# Shaping a nanobody to a Kutzneria monooxygenase

A tryptophan projecting from a helix is the most distinctive residue of this site on the antibiotic biosynthesis monooxygenase from Kutzneria. It belongs to a largely nonpolar surface of helices and strands that also includes a pair of glutamates. All structures and binding effects described here come from computation rather than experiment.

Target sequence: MIVVVAEILIHTGRQELFVAACRRNFEYVLKVPGCRSLRLVRGITDPACFRIVAEWENLESLTEGFFRSEEFARWREDVSDYYVDLPVVEWTVCVE

Starting nanobody: QVQLVETGGGLVQPGGSLRLSCAASGFTLNNPLVGWARQVPGKGLEWVSYILGSKFASYQDSVKGRFTISRDNAKSTVYLQMNSLKPEDTAVYYCATATLNFFFGIRFVSWGQGTQVTVSS

In silico complex, binder last:
Amino acid sequence: MIVVVAEILIHTGRQELFVAACRRNFEYVLKVPGCRSLRLVRGITDPACFRIVAEWENLESLTEGFFRSEEFARWREDVSDYYVDLPVVEWTVCVE
Amino acid sequence: QVQLVETGGGLVQPGGSLRLSCAASGFTLNNPLVGWARQVPGKGLEWVSYILGSKFASYQDSVKGRFTISRDNAKSTVYLQMNSLKPEDTAVYYCATATLNFFFGIRFVSWGQGTQVTVSS
Repeated sequence: MIVVVAEILIHTGRQELFVAACRRNFEYVLKVPGCRSLRLVRGITDPACFRIVAEWENLESLTEGFFRSEEFARWREDVSDYYVDLPVVEWTVCVE
Repeated sequence: QVQLVETGGGLVQPGGSLRLSCAASGFTLNNPLVGWARQVPGKGLEWVSYILGSKFASYQDSVKGRFTISRDNAKSTVYLQMNSLKPEDTAVYYCATATLNFFFGIRFVSWGQGTQVTVSS
């Protein structure tokens, strides 16, 4: 199980548009084979800072599946203009 | 700057085995995806296998069960064990690093010079 954590800073005035774009895309991304969970969280101390936390079954489902999918292309198109800077991504595993 | 040097190529008969090695210098956390691509005669460049960290590997369908990628971070080395080789595996094999980003996918960063693998009777 790979846990992807993406930190995303969104321009003031665009934050609700970003949330709406994520909501309309999450249903479709969750159906991509290997996507186990997908969550958008927002900073309490910095509400312009968002994090996407996603669980992927394995590397192949992410790289050969999701990144090549129409769902990825659509989501990227919907949100790419809202970023202040390029999102910072971490690749993690659950510690159990 | 990451530098990559491949070794281990050569001529081998069908059914044989080779182990490719890729020695890396300047390896960083910003380039967590490492792997092997090949230039097959008459075809374009294609990914063969890649590994994230030391345990999360992916393989092209045509090599699954025959090839094994591994990574020794202590030696800054990535290996490709190639078993049950077929003539269609003939190619120049390149070690490569890439970034993996949730929003723009895979972006290739560095390539080695390549090592020739020839599978012929």

Numbering runs sequentially along each chain, not by an antibody scheme. The binder's CDR3 reaches the tryptophan, target W75, while its CDR2 covers target L59, E60, T63 and E64. Mutations are always in the binder, and each mutant is compared with the working design, the best so far.

## F102L

In CDR3, F102 lies against target V4, W56, F66 and W75. With leucine in its place, predicted binding is improved, and the mutant becomes the working design. L102 only grazes the target, but neighbouring binder F103 gains a backbone hydrogen bond to target R76. The benefit may come from the loop resettling.

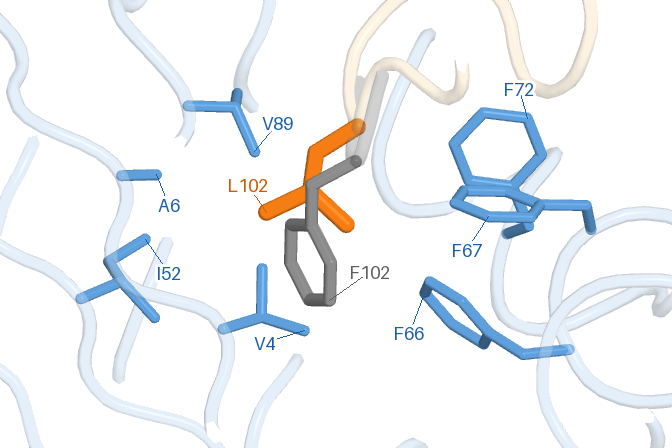
F102L near target V4, F66 and F72, with the old side chain gray, the new one orange and target residues blue. Dashes in these pictures mark polar contacts in a single prediction; only those that persist from model to model count as bonds in the text.

## N101D

N101 of CDR3 brushes target F67, F72, P87 and V89. Aspartate leaves predicted binding essentially unchanged and is not kept. Similar in size and shape, it makes equally faint contacts.

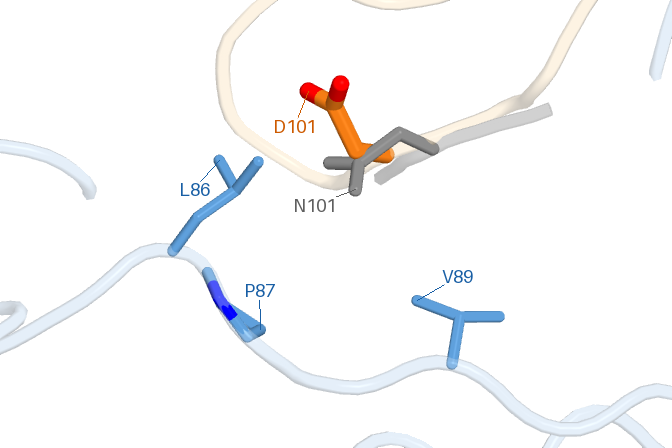
N101D beside target L86, P87 and V89.

## Y50N + N101L

Y50 in CDR2 rests on target T63, while N101 makes only light contacts. This double mutant is a poorer predicted binder and is dropped. It cannot be placed reliably on the target, so losing a ring and losing an amide both remain possible causes.

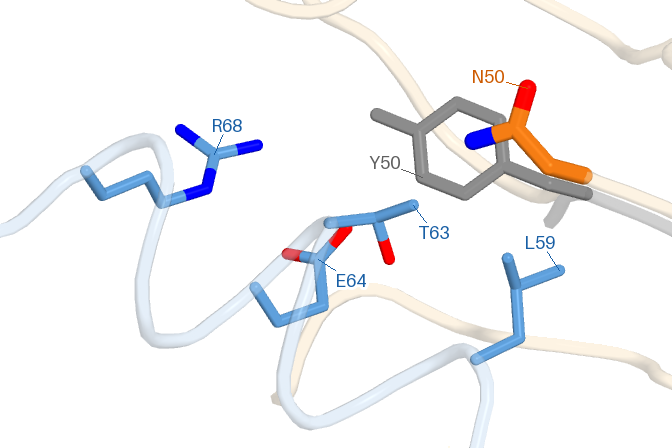
Y50N with target L59, T63, E64 and R68.

## F103M + F104V

In CDR3, F103 contacts target S80, Y83 and L86 and bonds to R76 through its backbone, while F104 also leans on L86. The modelled interaction gets stronger, and both mutations are carried forward. M103 keeps Y83 and L86, and V104 merely skims F72. Two adjacent rings may have crowded the loop, though neither mutation can be credited alone.

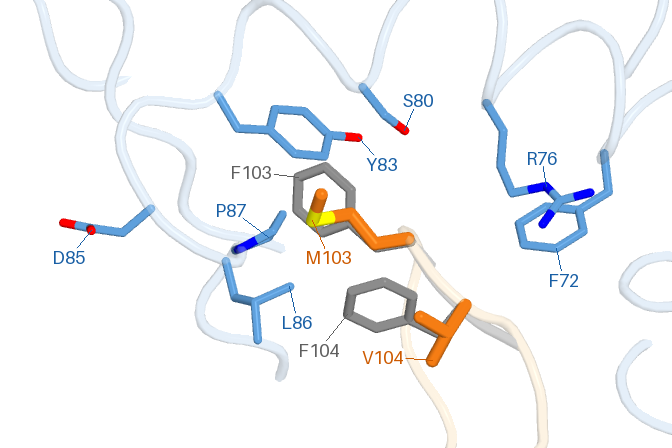
F103M + F104V among target F72, R76, Y83 and L86.

## F56K

F56 of CDR2 covers target I2, L59 and V93. Predicted affinity falls with lysine, so phenylalanine stays. K56 retains only I2, probably because a narrow, charged chain covers this nonpolar patch less well than a ring.

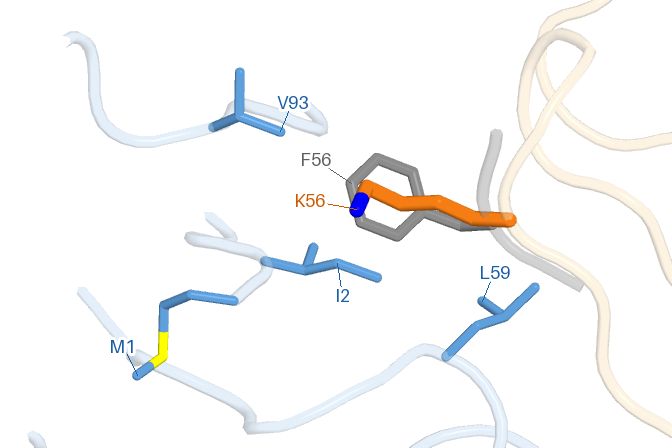
F56K facing target I2, L59 and V93.

## I51T + S58E

Within CDR2, I51 grazes target L59, while S58 contacts L59 and E60 and hydrogen-bonds to T63. Predicted binding is sharply reduced, and the pair is discarded. No dependable pose emerges. A glutamate beside target E60 and E64 could be repelled, but I51T may also disturb the binder's fold.

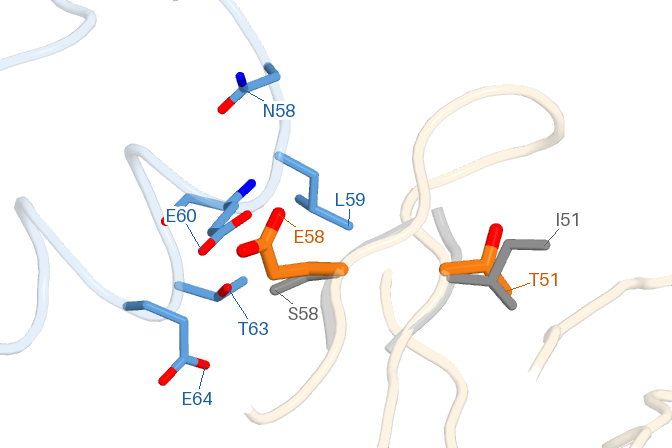
I51T + S58E, laid onto the earlier design's pose, near target L59, E60 and E64.

## Y59D

Binder Y59, in CDR2, has only a glancing contact with target E60. Aspartate here is predicted to diminish binding and is not adopted. D59 makes no lasting contact, and binder S58 loses its hold on target L59 and T63. Added negative charge or weaker support for the strand may be responsible.

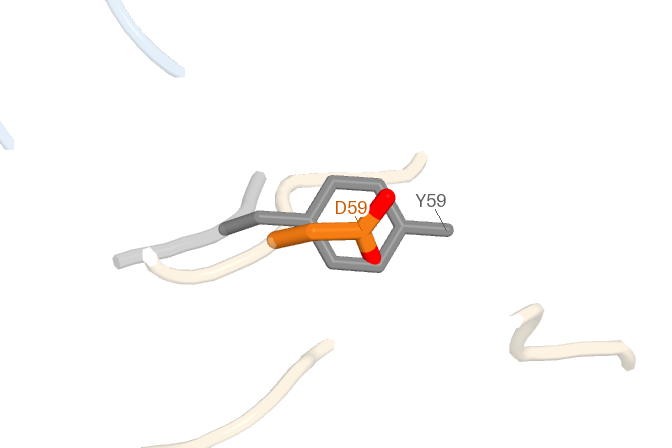
Y59D, with no target residue close enough to be drawn.

## S58V

S58 sits against target L59 and E60, hydrogen-bonded to T63. Predicted affinity rises with valine, which joins the working design. V58 gives up that bond, but binder Y50 now contacts target L59 and hydrogen-bonds to T63 and E64. A compact nonpolar group seems to suit L59 while leaving the polar partners to the tyrosine.

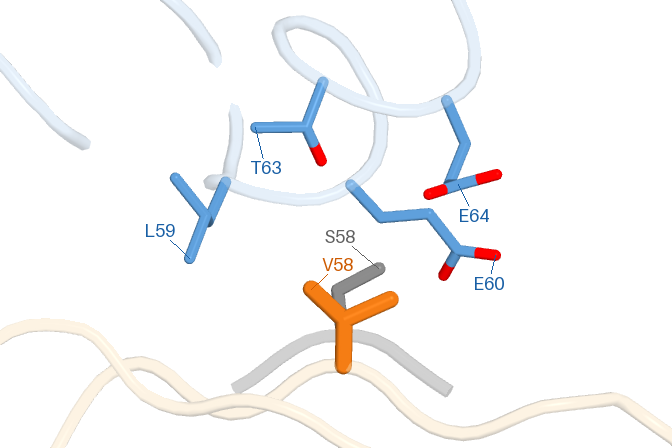
S58V against target L59, E60, T63 and E64.

## G105I

G105 in CDR3 passes lightly by target F67 and F72. The isoleucine mutant is a much poorer predicted binder and is set aside. Its pose is uncertain, but the loop may need glycine's small size or backbone freedom.

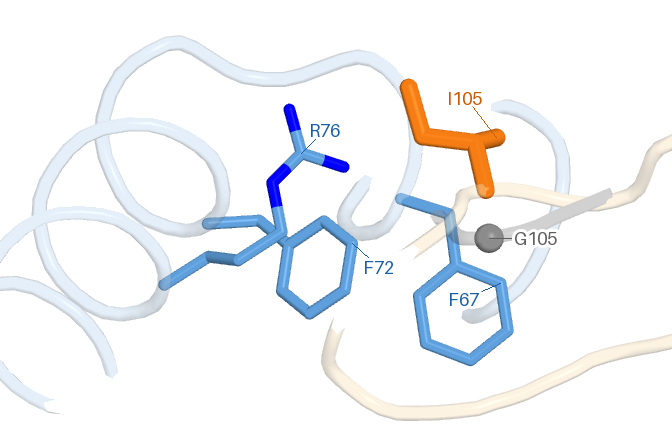
G105I near target F67, F72 and R76.

## Y50V + M103L

Y50 contacts target L59 and T63 and hydrogen-bonds to T63 and E64, while M103 meets S80, Y83 and L86. The modelled interaction gets far weaker, and neither mutation is kept. L103 retains Y83 and L86, whereas V50 hardly reaches L59 and cannot form those bonds. Losing the tyrosine is the likelier cause, though it is not isolated.

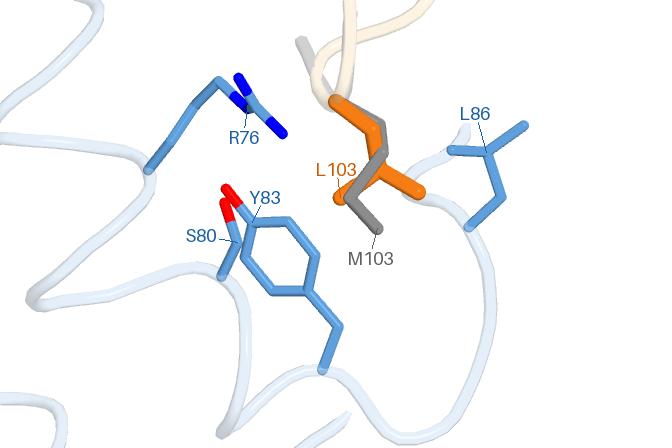
M103L beside target S80, Y83 and L86.

## N101W

N101 now skims target F67, F72 and L86. Tryptophan is predicted to diminish binding greatly, so asparagine remains. W101 finds no steady partner, and binder M103 loses target L86, suggesting that the bulky ring displaces the loop.

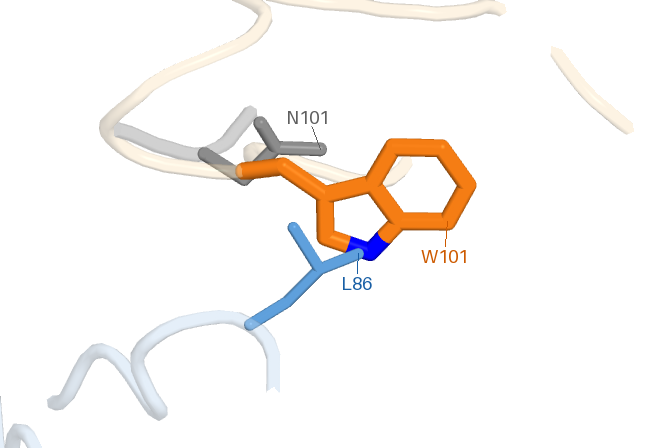
N101W near target L86.

## M103F

M103 lies along target S80, Y83 and L86. Restoring phenylalanine gives a better predicted binder and a new working design. The ring now sits among target I8, W75, V79, Y83 and P87, a nonpolar pocket it probably fills well. Backbone atoms of binder L100 and target P87 also gain hydrogen bonds, to target W91 and binder N101 respectively. In hindsight, the earlier double mutant may have owed its gain to F104V.

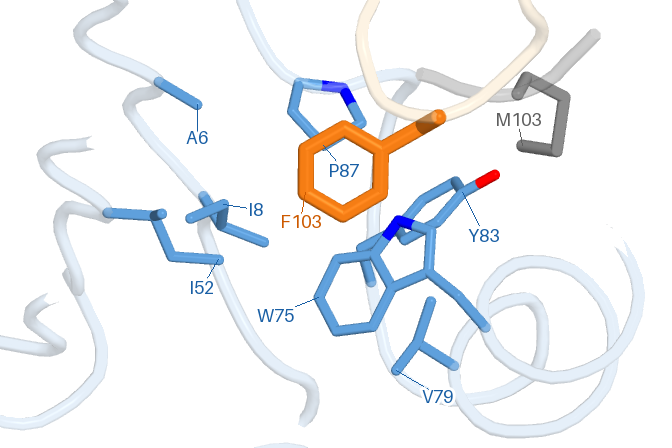
M103F among target I8, W75, V79, Y83 and P87.

## V58I

V58 contacts target L59 and E60. With isoleucine, predicted affinity falls steeply, and valine is retained. I58 meets the same residues, but binder Y50 loses target L59 and binder L102 loses a backbone bond to target W75. One extra carbon may be enough to shift the binder on this tight surface.

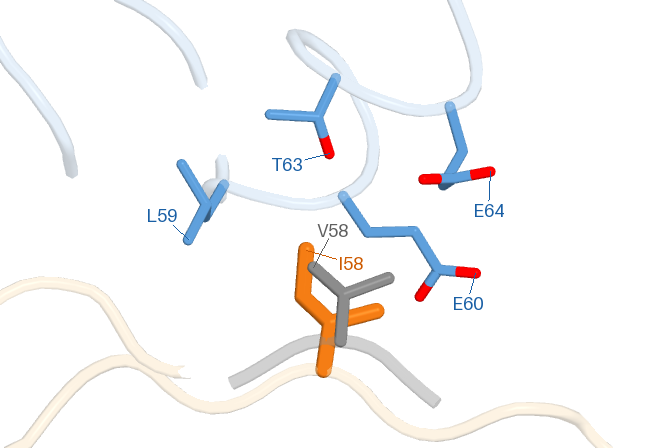
V58I against target L59, E60 and T63.

## N101M

N101 now touches target L86 and hydrogen-bonds to the backbone of P87. Predicted binding is reduced by methionine, which is not carried forward. M101 keeps L86 but cannot make the amide's bond, and binder L100 loses its bond to target W91. A small polar residue probably helps position this stretch.

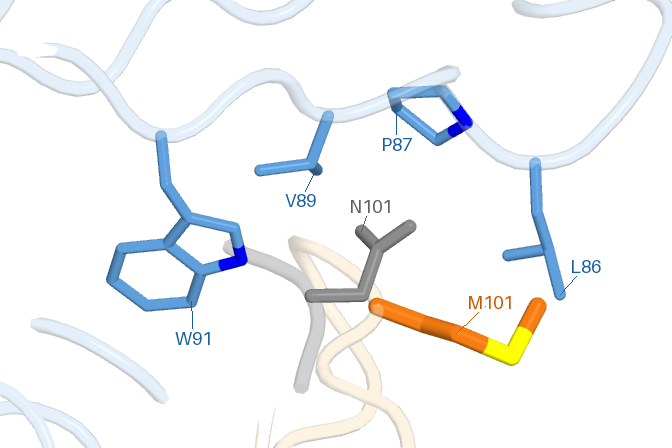
N101M beside target L86, P87, V89 and W91.

## L52V + N101M

L52 of CDR2 bridges target L59 and W91, while N101 holds L86 and P87. Together the mutations make the modelled interaction much weaker, and both are dropped. No reliable pose is found. Since N101M alone costs less, the shorter valine likely adds to the loss.

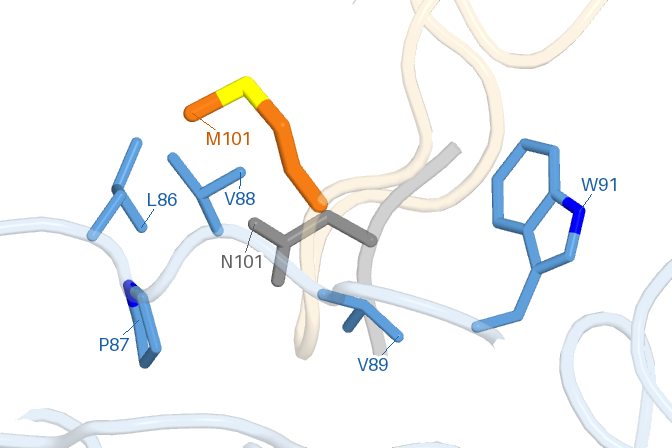
N101M in the double mutant, near target L86, P87 and W91.

## L33D + F103Y

L33 in CDR1 brushes target L59, and F103 occupies the pocket by W75 and V79. Predicted binding is greatly reduced, leaving the working design as it was. The mutant has no trustworthy pose. Either the charge or the hydroxyl could be unwelcome in nonpolar surroundings.

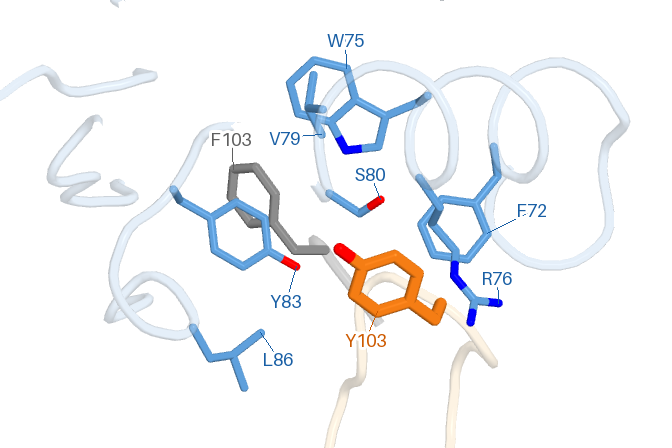
F103Y, laid onto the earlier design's pose, near target W75, V79 and Y83.

## S54E + L102F

S54 in CDR2 has no steady target contact, while L102 meets target V4 and F67 and bonds to W75 through its backbone. The pair is predicted to boost binding, and both are kept. E54 remains out of contact. F102 keeps the bond and nestles among V4, W56, L62, F66, W75 and V89. That fit plausibly explains the gain, although S54E may contribute. Leucine was preferred earlier, so the ring's value may depend on intervening changes such as F104V.

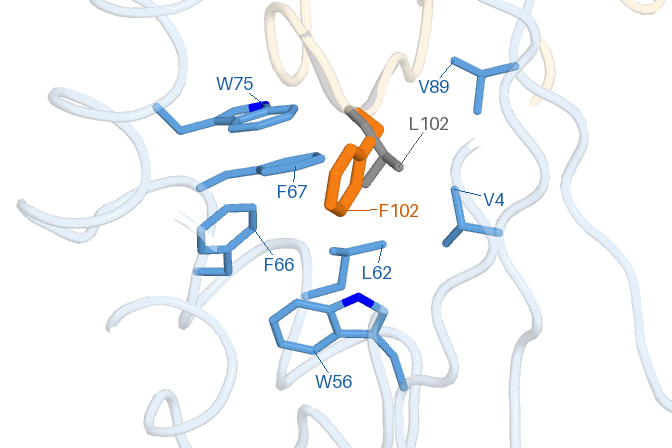
L102F among target V4, W56, L62, F66, W75 and V89.

## The resulting design

This last mutant is the best overall, a far better predicted binder than the start, with a confidently modelled interface. Its net changes are S54E + S58V + F104V.

Final sequence: QVQLVETGGGLVQPGGSLRLSCAASGFTLNNPLVGWARQVPGKGLEWVSYILGEKFAVYQDSVKGRFTISRDNAKSTVYLQMNSLKPEDTAVYYCATATLNFFVGIRFVSWGQGTQVTVSS

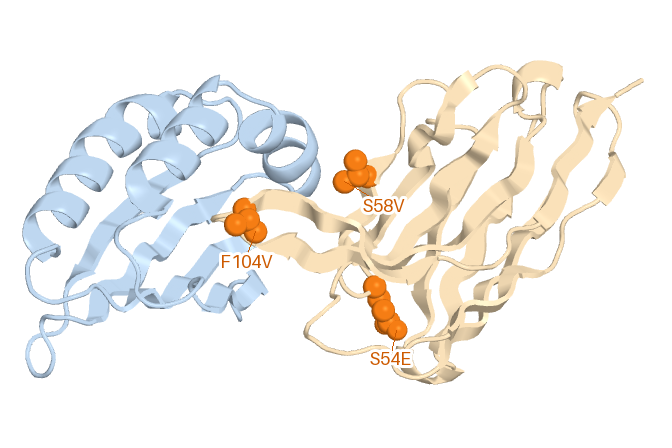
The final complex, with the target pale blue, the binder pale orange and side chains that differ from the start as orange spheres.

## What this target wants

The predictions favor binder phenylalanines at 102 and 103, filling the nonpolar space around target W75, in a loop with the smaller valine at 104. They also favor a small polar residue at 101, glycine at 105 and the unvaried L100 against target W91.

Around target L59, they favor nonpolar cover from binder L52 and F56, valine at 58, and Y50 to hydrogen-bond with target T63 and E64. Binder K64 adds a modelled salt bridge to target E60.

The predictions argue against large side chains at binder 101 or 105, anything bigger than valine at 58, lysine at 56 and aspartate at 59. The case against shortening Y50 or L52, or adding polarity at 33 or 103, is less certain because it rests on double mutants.